The surface this nanobody covered was a largely helical patch on cytochrome c oxidase assembly factor 6 from Schistosoma, where aromatic and aliphatic side chains lay among charged ones. Every structure and binding effect we will discuss was predicted by computation, and none was measured.

The target sequence: MKTSTDFISKSKREKCWKSRDAFWECVTDVIAKNSEPDDKLVRKQCNKQRKLYEEMCPRIWIEMLVGY

The starting nanobody: EVQLVESGGGLVQPGGSLRLSCAASGFTSSFYPIAWFRQAPGKEREGVSGILSILGMIYYADSVKGRFTISSDNAKNTVYLQMNSLRPEDTAVYYCARAPPGSLNLVNPSKFDYWGKGTLVTVSS

This is the structural model for those sequences.
Amino acid sequence: MKTSTDFISKSKREKCWKSRDAFWECVTDVIAKNSEPDDKLVRKQCNKQRKLYEEMCPRIWIEMLVGY
Amino acid sequence: EVQLVESGGGLVQPGGSLRLSCAASGFTSSFYPIAWFRQAPGKEREGVSGILSILGMIYYADSVKGRFTISSDNAKNTVYLQMNSLRPEDTAVYYCARAPPGSLNLVNPSKFDYWGKGTLVTVSS
Repeated sequence: MKTSTDFISKSKREKCWKSRDAFWECVTDVIAKNSEPDDKLVRKQCNKQRKLYEEMCPRIWIEMLVGY
Repeated sequence: EVQLVESGGGLVQPGGSLRLSCAASGFTSSFYPIAWFRQAPGKEREGVSGILSILGMIYYADSVKGRFTISSDNAKNTVYLQMNSLRPEDTAVYYCARAPPGSLNLVNPSKFDYWGKGTLVTVSS
């Protein structure tokens, strides 16, 4: 029993992972380049990446990604 | 200096509740994996719950799902573990820990590099 959700789910997971990695890389870079990074700075500098992550990674999928 | 200080442990009856706090200093807690681990006498340290606030990532061990809730207060740079419906098998020293920059691990204690001293939770009648 194969459904189209298997293929869509794999493609969506890959987009979610890519957007997570891009946002996380941005956050990590801001932390490394600033002596006292705060939440406001990170959210400002990484706003585009954050929005894409939230779009591509529904919150329920984020919880599923952690346990692995 | 990076520090993690746990508080809120104590003696409680089965079915009771406790709230553990992990106060972080020397770094912004929302940017790092922060997790609670516990160790009972004679057992290996095990993951309980973890959070990476900036990514909205949260983990719960199966044994605590539905009973424990992890949360953060970024303004206080503090992570909380609300423990409800406590059982005798929850008795342990609870540790708060931080993973290195760039880590996405919320589960494996060998991946965490800064540790608090722990707070004792005893669940007994």

Numbering ran sequentially along each chain, without an antibody scheme. At the outset, the binder's CDR1 lay against target I31, D38, D39 and V42. CDR2 covered target F23, W24, V27 and Y53 and reached I62 and V66, while CDR3 met R20, W24 and V66. Each step made substitutions in the current lead, the best design up to that point, and was judged against it.

## Step 1: F31L

The prediction flagged F31L as a large gain in affinity. In CDR1, the phenylalanine had packed against target I31, D38, D39 and V42. Leucine gave up D39, kept the rest and reached P37. Nearby, binder S30 gained a hydrogen bond to target D39 and binder T28 settled against D38, although binder I54 lost touch with target W24. The smaller, more flexible side chain probably let the loop seat better. This became the current lead.

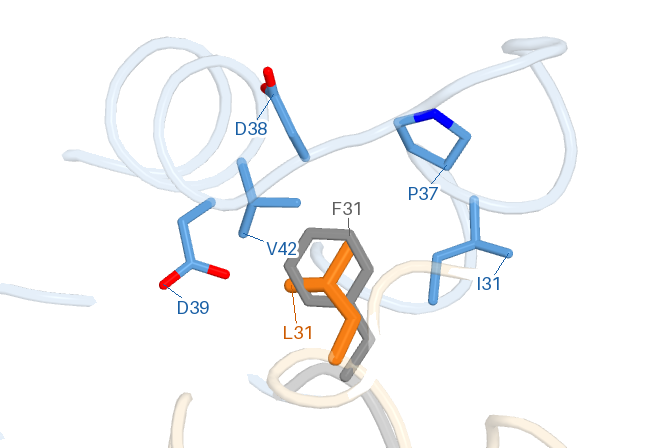
F31L beside target I31, P37, D38, D39 and V42, with the old side chain in gray, the new one in orange and target residues in blue. Dashes in these pictures mark polar contacts in a single prediction; the discussion ignores those that don't recur across predictions.

## Step 2: S30V + M57L + I58M + N105M

The computed effect of S30V + M57L + I58M + N105M on binding was unfavorable. Valine at binder position 30 touched target D39 but had no hydroxyl to hydrogen-bond with it. Binder L57 added contacts with target R59 and E63, M58 made no lasting contact, and M105 reached target L65 and Y68. Meanwhile, the backbone of binder L55 traded its hydrogen bond to target Y53 for one to R59. The lost bonds may have outweighed the additions, but we could not single out one substitution.

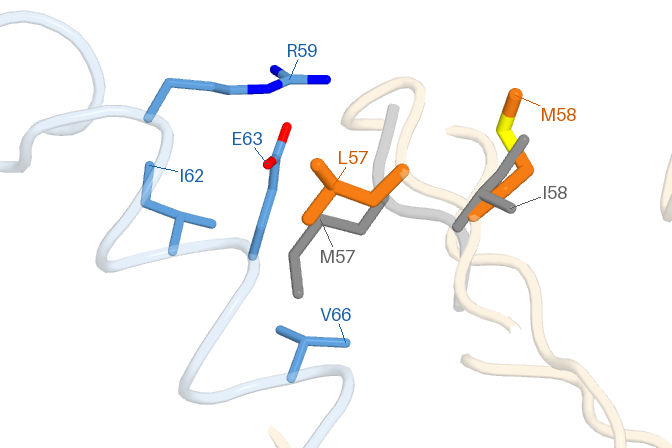
M57L and I58M near target R59, I62, E63 and V66, with the old binder laid onto the new pose.

## Step 3: L104F

In this binder, L104F was predicted to reduce binding. The CDR3 leucine had rested on target R20 and W24, and phenylalanine kept both while adding D21. The contacts alone did not explain the loss, though a rigid, nonpolar ring may have sat poorly beside that carboxylate.

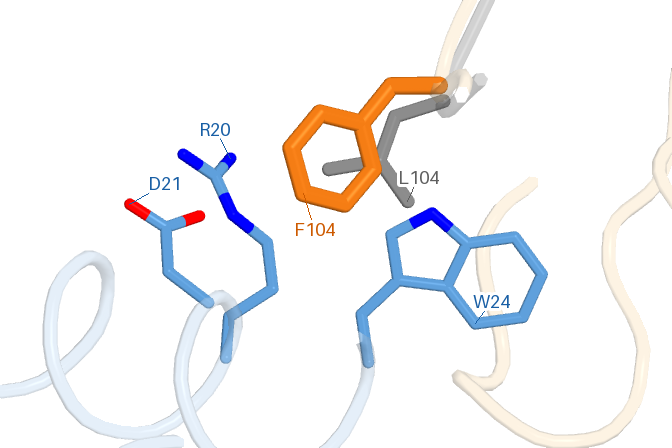
L104F beside target R20, D21 and W24.

## Step 4: S30R + L55M + S103Y + N105L

Next came S30R + L55M + S103Y + N105L, and the predicted call was weaker binding. Binder R30 formed a salt bridge with target D39, and M55 kept the leucine's contacts while adding target R20. In CDR3, however, Y103 lost the backbone hydrogen bond that serine had made to target W24, G102 lost its own to target T28, and L105 only grazed the surface. Perhaps an exposed salt bridge could not repay a loosened CDR3.

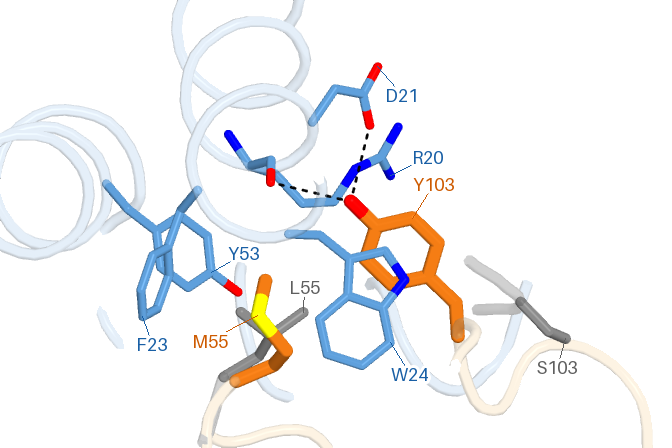
L55M and S103Y near target R20, D21, F23, W24 and Y53.

## Step 5: S30V + L31Y + L55F + Y59S

Against the current lead, the modelled effect of S30V + L31Y + L55F + Y59S was a large reduction in binding. The pose shifted. Binder Y31 hydrogen-bonded to target D39 but left I31, P37 and D38, while binder T28 and V30 lost their holds on that stretch. Binder F55 lacked the backbone hydrogen bond to target Y53, and S59 no longer reached V66. With CDR1 and CDR2 both disturbed, the cause could have lain in either.

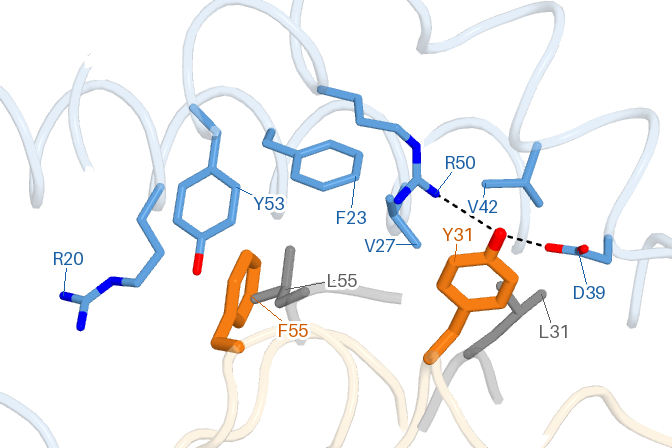
L31Y and L55F among target R20, F23, V27, D39, V42, R50 and Y53.

## Step 6: T28P + Y59F + S103G + V107A

T28P + Y59F + S103G + V107A was flagged for a predicted loss of affinity. Binder T28 had hydrogen-bonded to the backbone of target P37, whereas proline, which has no donor, could only lean on it. The pose moved, and the bond from binder S30 to target D39 went too. Binder F59 still met target V66, but G103 lost the backbone bond to W24, and A107 stayed clear of the target. The missing hydrogen bonds offered a plausible explanation.

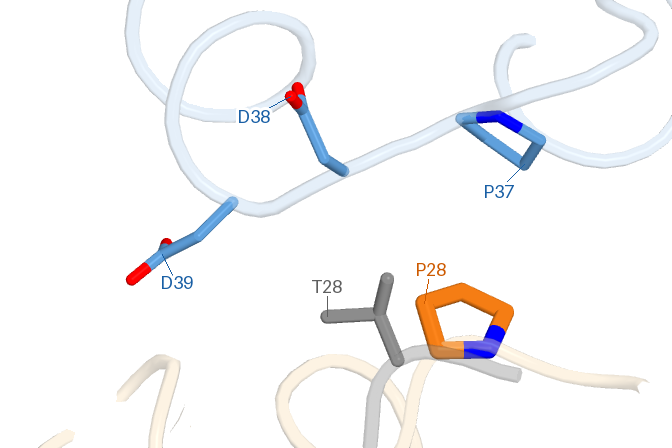
T28P beside target P37, D38 and D39.

## Step 7: S53A + I54V + P100K + L104R

The computed verdict on S53A + I54V + P100K + L104R was favorable for binding. Binder I54 had lain on target V27, V42 and R43, and the shorter valine sat on F23, W24 and V27, a well-matched hydrophobic patch. Binder R104 kept the contact with target W24 and formed a salt bridge with D21, though it came close to the like charge of R20. Binder G102 gained a backbone hydrogen bond to target W24. Positions 53 and 100 had no stable target contact before or after. All four substitutions went forward as the current lead.

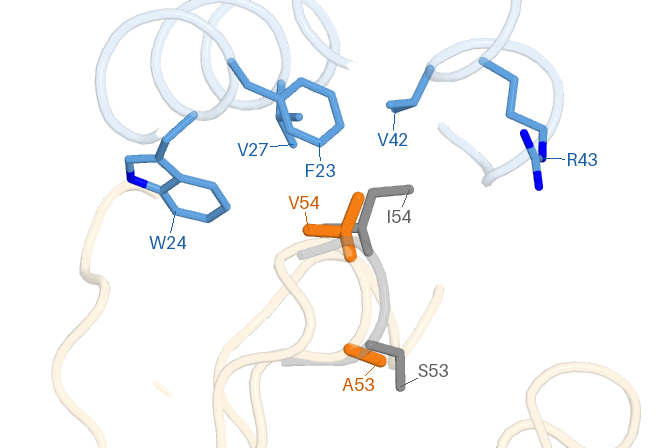
I54V and S53A near target F23, W24, V27, V42 and R43.

## Step 8: G102S

In this binder, G102S left predicted binding about where it was. Glycine and serine both hydrogen-bonded to target W24 through the backbone, so the added hydroxyl apparently had little to contribute. The lead kept its glycine.

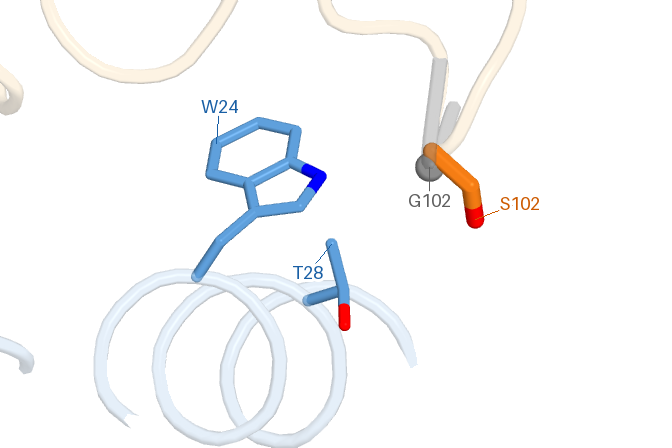
G102S beside target W24 and T28.

## Step 9: L52I + L55F + G56R + I58H

We then looked at L52I + L55F + G56R + I58H, all in CDR2, and the prediction was much weaker binding. Binder I52 kept little of the leucine's contact with target W24, H58 lost target M64, and F55 retained the leucine's partners. Binder R56 reached target E54 and I62 and hydrogen-bonded to the backbone of C57, but brought its positive charge close to target R59. Repulsion and altered packing could each have contributed.

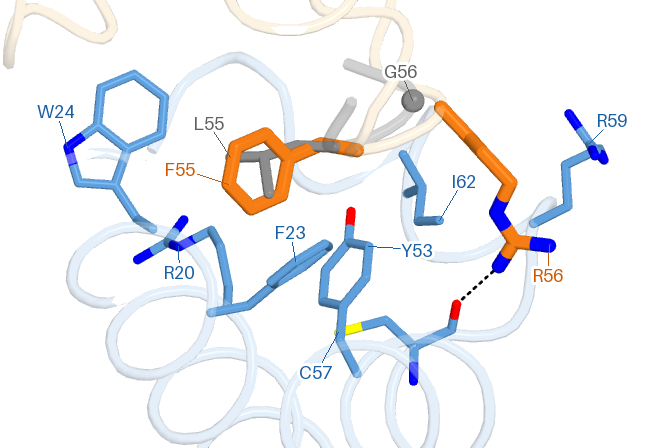
L55F and G56R among target R20, F23, W24, Y53, C57, R59 and I62.

## Step 10: V54I + G56W + S103W + R104E

The effect of V54I + G56W + S103W + R104E, relative to the current lead, was a large predicted drop in binding. Binder I54 exchanged target V27 for V42. The tryptophans found new packing, W56 on target E54, R59 and I62, and W103 on target R20 and W24. But binder E104 came away from the target, losing both D21 and W24, and G102 lost its backbone bond to W24. Glutamate may have been repelled by target D21, or the bulky rings may have displaced the loops.

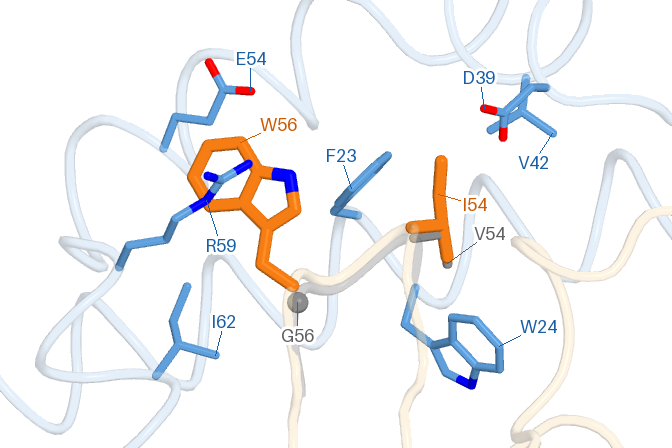
V54I and G56W among target F23, W24, D39, V42, E54, R59 and I62.

## Step 11: R104L

R104L was flagged as making little difference to predicted affinity. Restoring leucine removed both the salt bridge to target D21 and the like-charge encounter with R20, leaving packing on R20 and W24. The electrostatic effects may have roughly cancelled. This suggested that the gain in step 7 came mainly from somewhere among S53A, I54V and P100K. Arginine stayed in the lead.

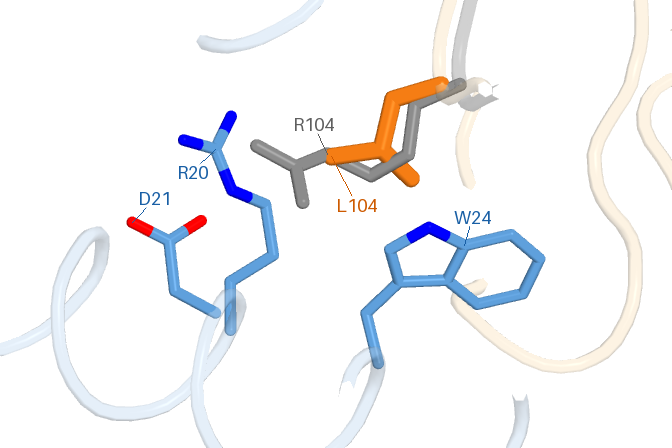
R104L beside target R20, D21 and W24.

## Step 12: L55V

For L55V, the computed effect on binding was unfavorable. The CDR2 leucine had packed against target F23, W24 and Y53. Valine preserved the backbone hydrogen bond to Y53 but packed only on F23, and was probably too short to fill this aromatic site.

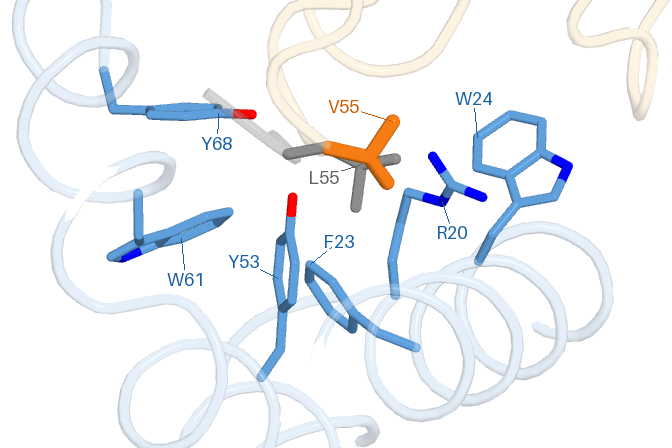
L55V among target R20, F23, W24, Y53, W61 and Y68.

## Step 13: L55F

In this binder, L55F was predicted to reduce binding sharply. Phenylalanine kept the packing on target F23, W24 and Y53, kept the backbone bond, and added R20, so lost contacts could not be the reason. I would infer that the site selected for shape, with a flat ring fitting worse than leucine's branched tip. This substitution may also have accounted for much of the loss in steps 5 and 9.

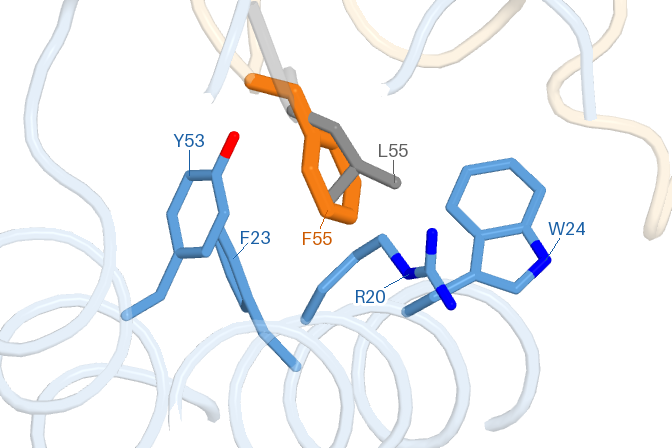
L55F beside target R20, F23, W24 and Y53.

## Step 14: G102V

Then we looked at G102V, where the predicted call was no real change in binding. Valine maintained the backbone hydrogen bond to target W24 and added packing on target T28. As with serine, the side chain seemed to matter little, and glycine remained.

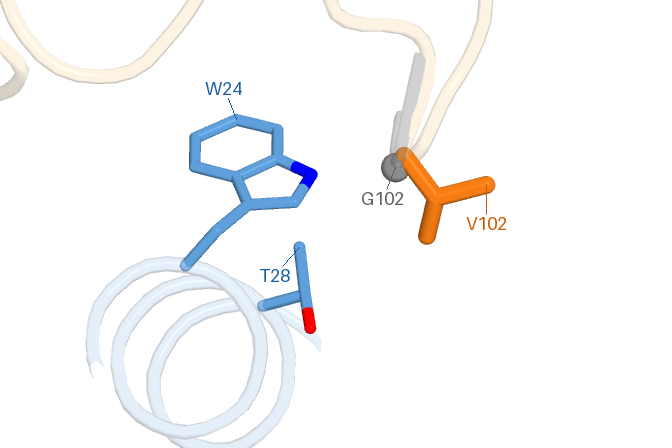
G102V beside target W24 and T28.

## Step 15: Y32W

Judged against the current lead, the modelled effect of Y32W on binding was essentially neutral. Either aromatic in this CDR1 position rested on target I31, and the larger ring found no new partner. Tyrosine was retained.

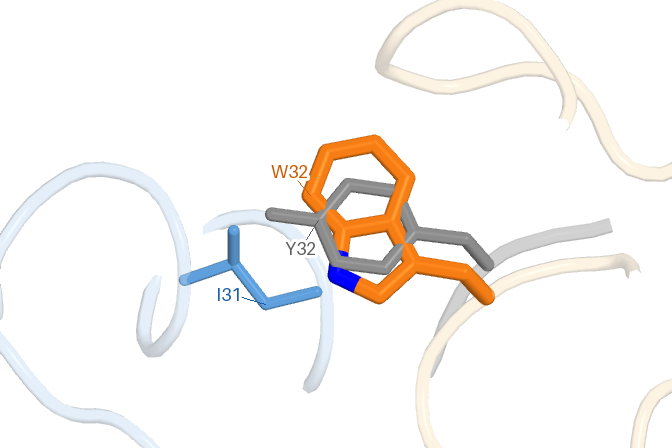
Y32W beside target I31.

## Step 16: I58T

The prediction flagged I58T as leaving affinity about unchanged. The CDR2 isoleucine had packed on target M64, whereas threonine merely brushed V66. That contact therefore seemed dispensable, and the substitution was not carried forward.

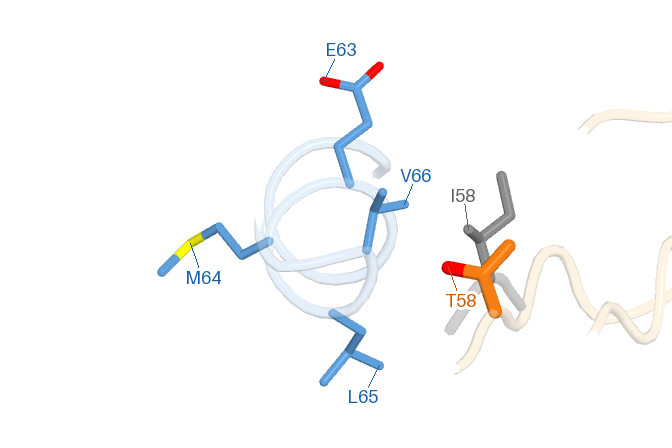
I58T near target E63, M64, L65 and V66.

## What the target wanted

The best design overall was the one from step 7, carrying F31L + S53A + I54V + P100K + L104R. It was predicted to bind far better than the starting nanobody, with a confidently modelled interface.

The final sequence: EVQLVESGGGLVQPGGSLRLSCAASGFTSSLYPIAWFRQAPGKEREGVSGILAVLGMIYYADSVKGRFTISSDNAKNTVYLQMNSLRPEDTAVYYCARAKPGSRNLVNPSKFDYWGKGTLVTVSS

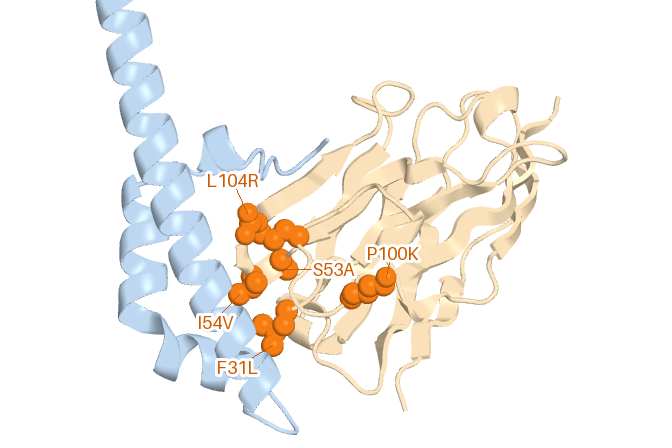
The whole final complex, with the target in pale blue, the binder in pale orange and side chains that differ from the start as orange spheres.

The predictions favored well-fitted aliphatic side chains at the heart of the interface. Binder L31 suited target I31, P37, D38 and V42, and binder L55 suited target F23, W24 and Y53, with its backbone bonded to Y53. Binder L52 and V54 completed the packing around target W24, though neither was tested alone. Small hydroxyl-bearing residues at binder positions 28 and 30 supplied hydrogen bonds to target P37 and D39, and were replaced only in combinations that fared worse.

Elsewhere there was latitude. Binder position 104 accepted leucine or arginine against target W24, and position 102, which bonded through its backbone, accepted glycine, serine or valine. Position 32 took either aromatic tried, and position 58 tolerated threonine.

The predictions argued against phenylalanine at binder positions 31, 55 and 104, and against shortening L55 to valine. Less certainly, because they came only in combinations, they discouraged large residues at 56 and 103 and glutamate at 104. On this surface, side-chain fit was a better guide to predicted binding than added contact.